# Mutating a nanobody against a PTS EIIA domain

The target was a PTS EIIA type-2 domain-containing protein from Levilactobacillus.

Target sequence: MNDVQGTQAILVKRHLTKQQLFKRVCQALGDQAVITEPEVAVAALEERERLAETLITERVAMPHCQSAVIKQSKVVLVNCKRFPITWDDVGHQVEGLVILLLAKDAPQDQLQRITDFVRQLADSDVADSLFEEEPTAADSIEI

Starting nanobody, numbered sequentially rather than by an antibody scheme: DVQLQASGGGSVQAGGSLRLSCVASQNIRSFKYTGWYRQVPGSQRERVALILGNSILYAGSVEGRFTISRDNAKNSIYLQMNNLKPEDSAVYYCRASSSGNYWGQGTQVTVSS

Structure prediction before any mutation:
Amino acid sequence: MNDVQGTQAILVKRHLTKQQLFKRVCQALGDQAVITEPEVAVAALEERERLAETLITERVAMPHCQSAVIKQSKVVLVNCKRFPITWDDVGHQVEGLVILLLAKDAPQDQLQRITDFVRQLADSDVADSLFEEEPTAADSIEI
Amino acid sequence: DVQLQASGGGSVQAGGSLRLSCVASQNIRSFKYTGWYRQVPGSQRERVALILGNSILYAGSVEGRFTISRDNAKNSIYLQMNNLKPEDSAVYYCRASSSGNYWGQGTQVTVSS
Repeated sequence: MNDVQGTQAILVKRHLTKQQLFKRVCQALGDQAVITEPEVAVAALEERERLAETLITERVAMPHCQSAVIKQSKVVLVNCKRFPITWDDVGHQVEGLVILLLAKDAPQDQLQRITDFVRQLADSDVADSLFEEEPTAADSIEI
Repeated sequence: DVQLQASGGGSVQAGGSLRLSCVASQNIRSFKYTGWYRQVPGSQRERVALILGNSILYAGSVEGRFTISRDNAKNSIYLQMNNLKPEDSAVYYCRASSSGNYWGQGTQVTVSS
């Protein structure tokens, strides 16, 4: 069994658009020195969103990017169940996000652990389970 | 219906170790996910560690100090807790999920400074 490592919990406490969510997440990780230039990371996430949908279940999306401004790869678990976010042009509301922020030079074993984790999310019960419980203030950033 | 029996809690000084055990009434390989949660009175329950197939997730506050594992032959899930801190004091619950969600009865962990 393989520890994914480096997960970050975020709790959404207000109504946000997708763009507002990306800005707040990247700023918070910038404040922790995980991202050197938050605005560049936001642009990378937005560019990926324009290429194809990132929904993985009816209520969970997996936005992702790889960028030189990401100093440490992170799996960010965003709980937005109380304040769902409109995720696409047809109005799908997401209750949870698995945001993958990948460093350009991440070790191959770390990339494999993240890939194995992502494969588990193909089961919608597994993906949805990540967001059933709100994280505590001790373990989360609130946005 | 699945029954989960949690044990191994107790009182330790900061820096100490405890090992929690959770025995399931059926084959734990049939579960989609299993894990440990904790709750301090007056607070919401929080996820501590989770096994999803071959993948493990830890809460940031316990990463590097706690280790979740399972023994399929004993239908058991374990939480090894090292370098314990007063903020780790809580009732710890094991959980298993398949088509339904099942919770152990909890075991108290108390860490004194």

All structures and effects on binding described here came from computer prediction, not from laboratory measurement.

## The CDRs along the target's helices

The first candidate put phenylalanine in place of Tyr33 in CDR1 and glutamate in place of Leu52 in CDR2. Tyr33 had rested on the target's Ser129, and Leu52 on its Phe117, Gln120 and Val126. The pair was computed to be strongly unfavorable, and no reliable binding mode emerged. Burying a charge against a largely nonpolar patch was a plausible cost, though the two mutations could not be separated.

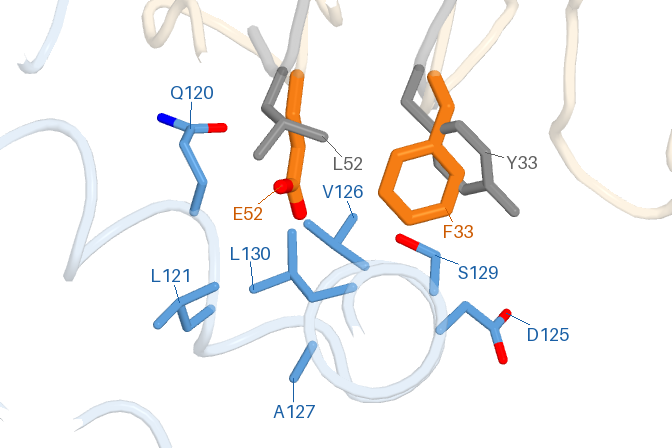
Phenylalanine at 33 and glutamate at 52 with the target's Gln120, Val126 and Ser129, showing old side chains in gray, new ones in orange and target residues in blue. Here and below, any dashes link polar atoms that lie close in one sampled model; the text goes by what most predictions agree on, which may be fewer bonds.

Next came arginine in place of Ser97, a CDR3 residue with no consistent target contact. This was computed to be favorable and became the best design so far. Arg97 formed a salt bridge with the target's Asp125, probably because its long, positive side chain reached an acid that serine could not. The gain came despite the binder's Ser55 losing its contacts with target Phe117, and its Glu46 losing a hydrogen bond to target Thr136.

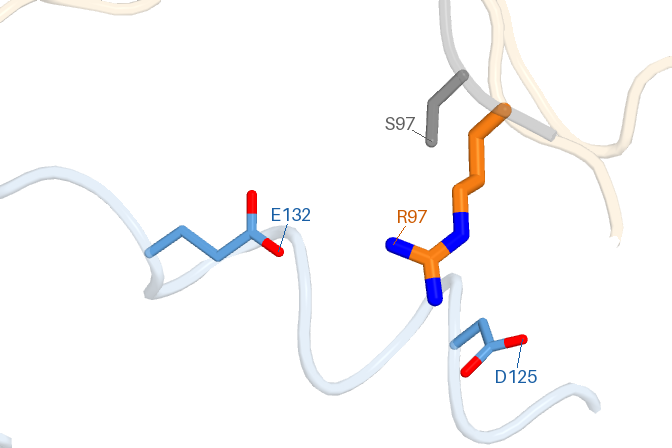
Arginine in place of Ser97, with the target's Asp125 and Glu132.

With Arg97 retained, the next candidate had arginine in place of Lys32 and phenylalanine in place of Tyr33. Lys32 had formed salt bridges with the target's Asp123 and Asp125, while Tyr33 lay against its Val126 and Ser129. The computed effect was highly unfavorable, leaving the binder's position uncertain. Arginine preserved the charge, but its broader tip may have fitted poorly between the aspartates.

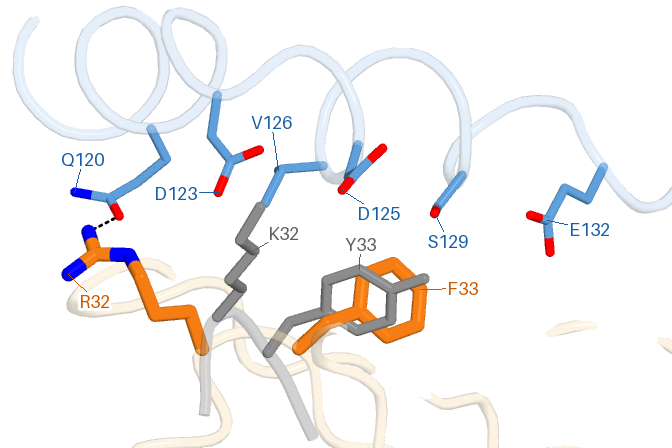
Arginine at 32 and phenylalanine at 33, with the target's Asp123, Asp125, Val126 and Ser129.

## CDR2 and the target's N terminus

Histidine in place of Asn54 was combined with phenylalanine in place of Leu57. The backbone of Asn54 had hydrogen-bonded to that of the target's Asn2, and Leu57 had nestled against target Val4 and Phe117. Together they were computed to be very unfavorable, with no trustworthy complex. Either ring might have disturbed the close fit of CDR2.

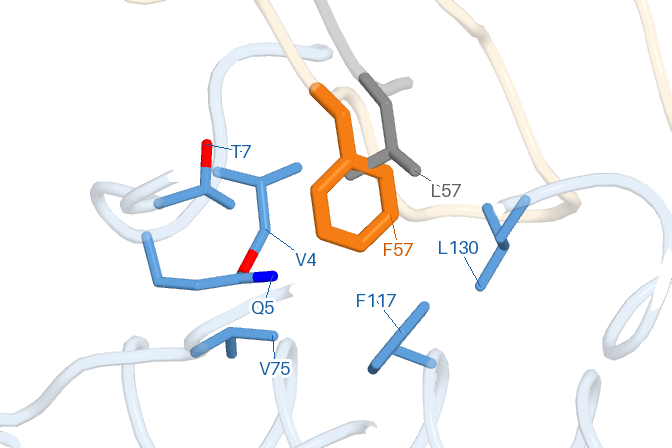
Phenylalanine in place of Leu57, with the target's Val4, Phe117 and Leu130.

Another candidate placed leucine in place of Ser55 and tyrosine in place of Leu57. Ser55 had only grazed the target's Asn2, Val4, Asp116 and Phe117, close to where Leu57 packed. This too was computed to be strongly unfavorable, and the binder found no dependable placement. Both side chains grew, so crowding was a reasonable guess.

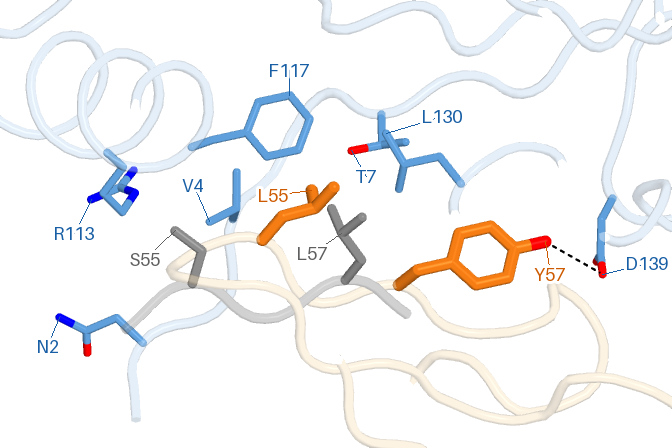
Leucine at 55 and tyrosine at 57, with the target's Asn2, Val4 and Phe117.

The same positions, facing the target's Val4 and Phe117, then received arginine in place of Ser55 and methionine in place of Leu57. The result was computed to be unfavorable by a wide margin, again without a credible complex. Methionine is flexible and similar to leucine in size, which cast some suspicion on the much larger arginine.

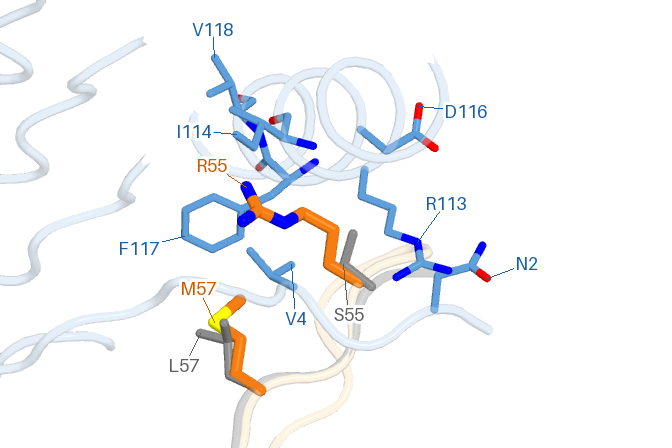
Arginine at 55 and methionine at 57, with the target's Val4, Asp116 and Phe117.

## CDR1 and CDR2 around Val126 and Phe117

Aspartate in place of Tyr33 and alanine in place of Leu52 altered the residues covering the target's Phe117, Gln120, Val126 and Ser129. The combination was computed to be highly unfavorable, and no binding mode could be assigned. It probably removed too much packing surface, while also bringing a negative charge toward an acidic part of the target.

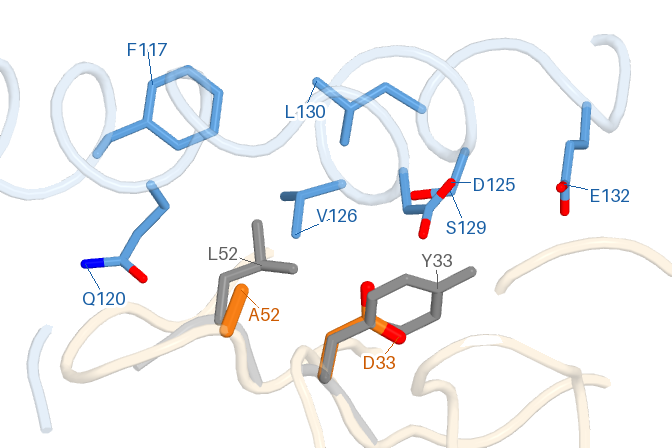
Aspartate at 33 and alanine at 52, with the target's Phe117, Asp125, Val126 and Ser129.

The following candidate carried threonine in place of Ser30, which had no lasting target contact, and phenylalanine in place of Tyr33, which sat on target Val126 and Ser129. This pair was computed to be strongly favorable and became the best design so far. Phe33 kept the same partners, Thr30 stayed clear of the target, and the binder's Leu52 lost touch with Val126. These contacts did not explain the gain, and neither mutation could claim it alone. Phenylalanine was evidently acceptable here, however, which pointed to its companions, Glu52 and Arg32, in the earlier losses.

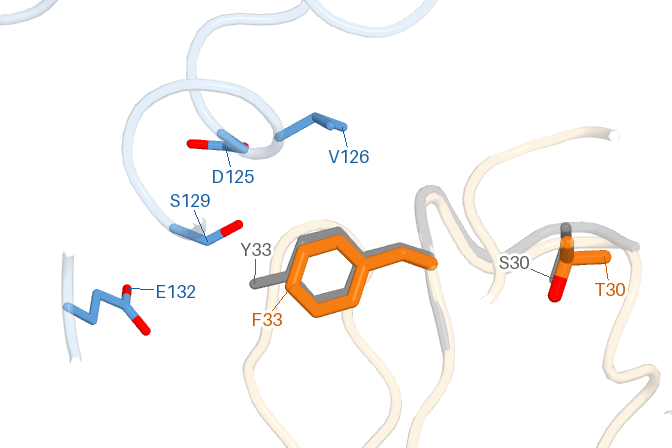
Threonine at 30 and phenylalanine at 33, with the target's Asp125, Val126 and Ser129.

From that design, tyrosine in place of Phe33 was paired with arginine in place of Ser55. Phe33 had covered the target's Val126 and Ser129, and Ser55 had brushed the area around its Phe117. Their computed effect was very unfavorable, with no reliable arrangement of the two proteins. Tyr33 had been compatible with a defined complex before, so Arg55 was the likelier source of disruption.

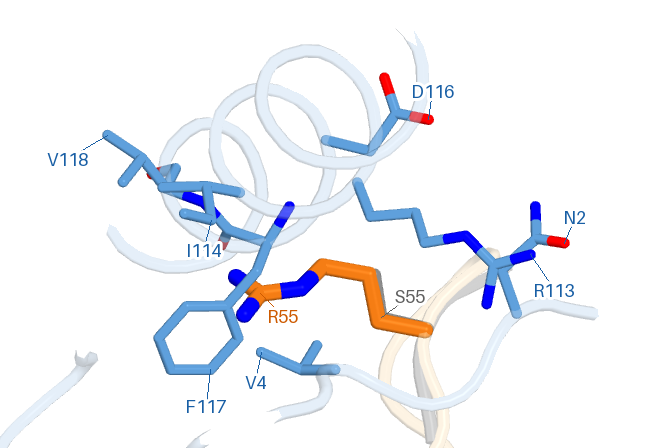
Arginine in place of Ser55, with the target's Val4, Asp116 and Phe117.

Histidine in place of Leu52 came next, along with lysine in place of Asn54. Leu52 had packed against the target's Phe117 and Gln120, and Asn54 had paired through its backbone with target Asn2. The candidate was computed to be strongly unfavorable, and its binding mode was unresolved. A polar ring may have suited the patch less than leucine did, although the lysine could also have contributed.

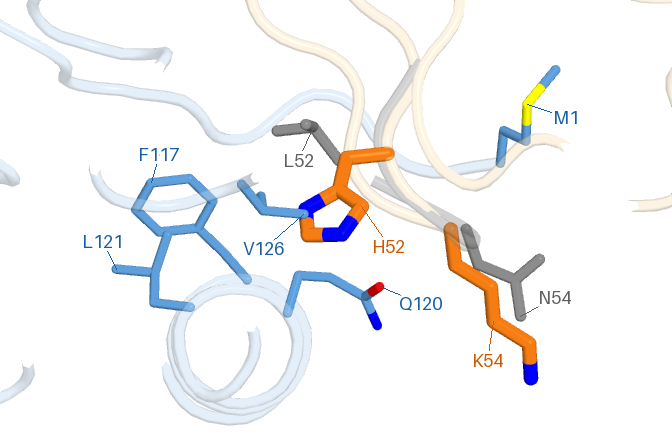
Histidine at 52 and lysine at 54, with the target's Met1, Phe117 and Gln120.

## The target's C-terminal acids

Glutamate in place of Arg95 reversed the charge of a CDR3 residue that had formed a salt bridge with the target's Glu132. On its own, this mutation was computed to be highly unfavorable. The binder adopted a different pose, in which Glu95 paired with target Arg119. Turning attraction to Glu132 into repulsion probably undermined the original arrangement.

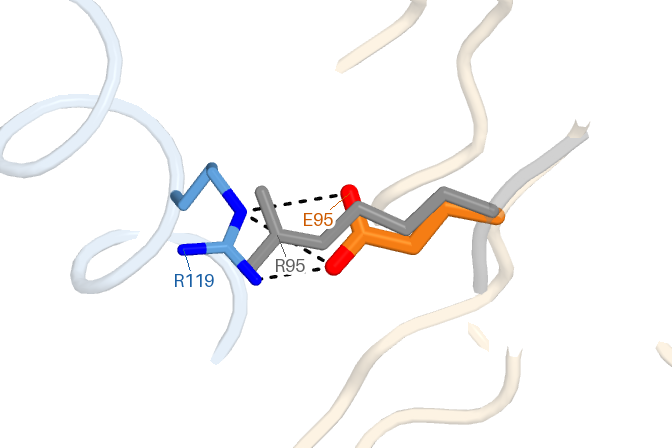
Glutamate in place of Arg95, with the target's Arg119.

Lysine in place of Ala59 lengthened a CDR2 residue that had only skimmed the target's Asp139. It was computed to be unfavorable. Lys59 gained a salt bridge with Asp139 and a hydrogen bond to target Thr136, but the binder's Leu57 came away from Val4 and Phe117, and its Glu46 from Thr136. The new polar contacts apparently did not repay the lost packing.

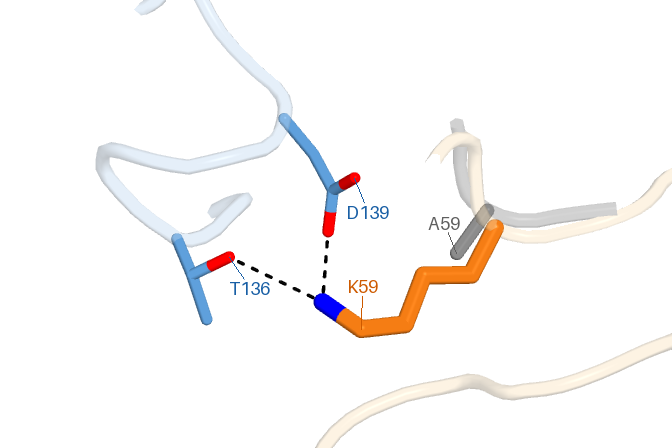
Lysine in place of Ala59, with the target's Thr136 and Asp139.

## The CDR contacts from Met1 to Asp139

Tyrosine in place of Asn54 again changed the residue whose backbone paired with the target's Asn2. This single mutation was computed to be very unfavorable. The backbone hydrogen bond survived, and the binder's Leu52 even regained target Val126, so the contacts offered no explanation. Asparagine readily adopts unusual turn geometries, and it may have supported the loop's shape better than tyrosine, histidine or lysine.

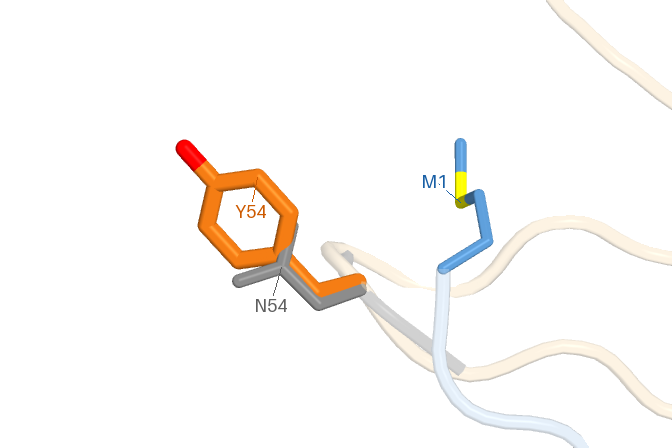
Tyrosine in place of Asn54, with the target's Met1.

Serine in place of Arg97 restored the original residue where arginine had packed and paired with the target's Asp125. The reversal was computed to be unfavorable. Ser97 made no stable contact, and renewed packing of the binder's Leu52 on target Val126 did not compensate. This supported the inference that reaching Asp125 was useful.

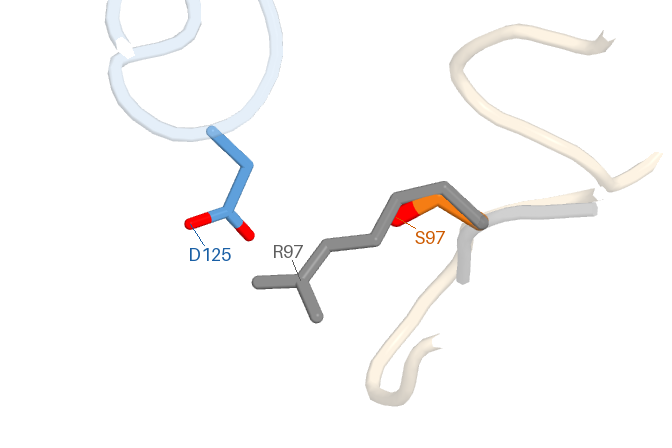
Serine in place of Arg97, with the target's Asp125.

Arginine in place of Lys32 was then combined with isoleucine in place of Leu57. Lys32 had bridged the target's Asp123 and Asp125, and Leu57 had contacted its Val4 and Phe117. Although chemically conservative, the pair was computed to be strongly unfavorable and yielded no convincing complex. Side-chain shape seemed to matter at one or both sites, but neither was tested alone.

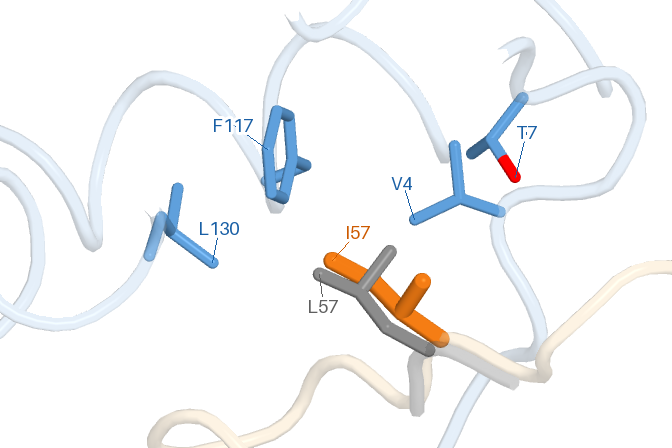
Isoleucine in place of Leu57, with the target's Val4, Phe117 and Leu130.

Another candidate had leucine in place of Ile51, which touched the target's Met1, and methionine in place of Leu52, which touched its Phe117 and Gln120. These mutations were computed to be favorable, giving a new best design so far. Leu51 stayed on Met1, while Met52 reached Val126 as well as Phe117 and Gln120. The binder's framework Arg45 also gained a salt bridge with target Glu133. Methionine's flexible, nonpolar chain may have spanned the patch better, though the credit belonged to the pair.

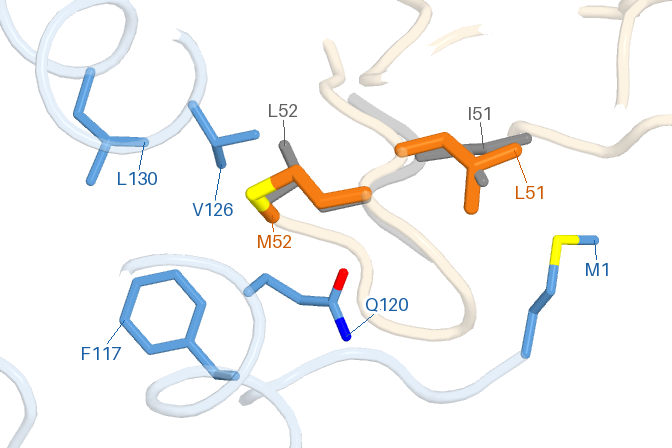
Leucine at 51 and methionine at 52, with the target's Met1, Phe117, Gln120 and Val126.

That design then received isoleucine in place of Ala59, which lightly touched target Asp139, and tyrosine in place of Arg97, the partner of target Asp125. The effect was computed to be about neutral, so neither mutation was kept. Ile59 packed on Asp139, and Tyr97 both packed on and hydrogen-bonded to Asp125. A long hydrogen-bond donor might therefore substitute for arginine, unless a gain at one position masked a loss at the other.

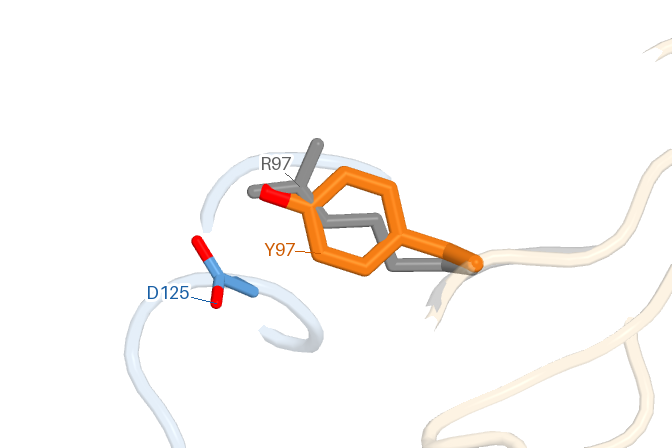
Tyrosine in place of Arg97, with the target's Asp125.

Arginine in place of Met52 was tried with leucine in place of Gly53. Met52 had spanned the target's Phe117, Gln120 and Val126, while Gly53 had just reached its Gln120. The computed outcome was highly unfavorable, with no well-defined complex. Possible causes were a charge on the nonpolar patch and added bulk where glycine had let the loop turn.

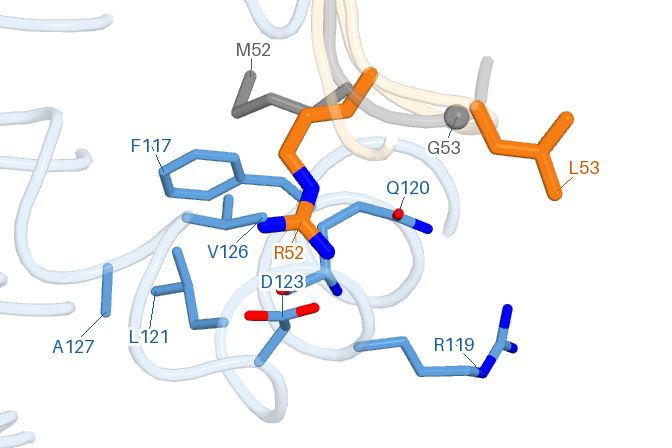
Arginine at 52 and leucine at 53, with the target's Phe117, Gln120 and Val126.

## The interface as a whole

The best design overall carried Thr30, Phe33, Leu51, Met52 and Arg97. Its modelled interface was confident, and its predicted binding was far more favorable than that of the starting nanobody.

Final sequence: DVQLQASGGGSVQAGGSLRLSCVASQNIRTFKFTGWYRQVPGSQRERVALLMGNSILYAGSVEGRFTISRDNAKNSIYLQMNNLKPEDSAVYYCRARSSGNYWGQGTQVTVSS

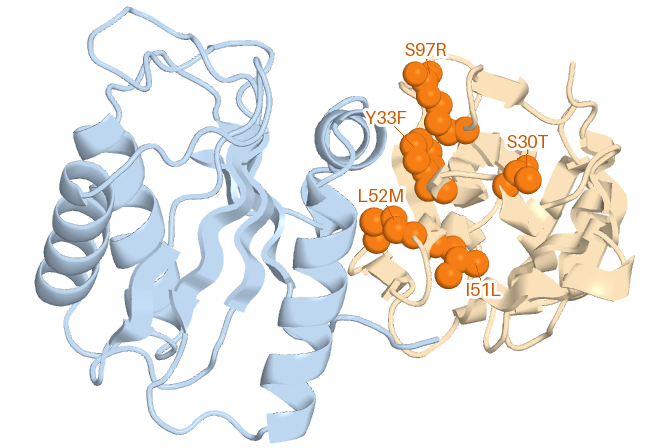
The final complex, with the target in pale blue, the binder in pale orange and side chains that differ from the start as orange spheres.

The predictions favored positive side chains facing the target's acids: Lys32 at Asp123 and Asp125, Arg95 at Glu132, and Arg97 at Asp125, where tyrosine was a possible alternative. They favored nonpolar packing alongside these, with Phe33 on the target's Val126 and Ser129, Leu51 on its Met1, Met52 across its Phe117, Gln120 and Val126, and Leu57 on its Val4 and Phe117. Thr30 came with Phe33 but had no evident contact role. In CDR2, the preferred designs kept Gly53, Asn54 and Ser55, with the backbones of Asn54 and Ile56 bonded to the target's N terminus.

The predictions argued against an acid at binder position 95, tyrosine at 54, and lysine at 59, whose salt bridge came at the expense of packing. With less certainty, because these mutations came in pairs, they also disfavored arginine at 32, aspartate at 33, polar or very small residues at 52, added bulk at 53 or 55, and replacing Leu57.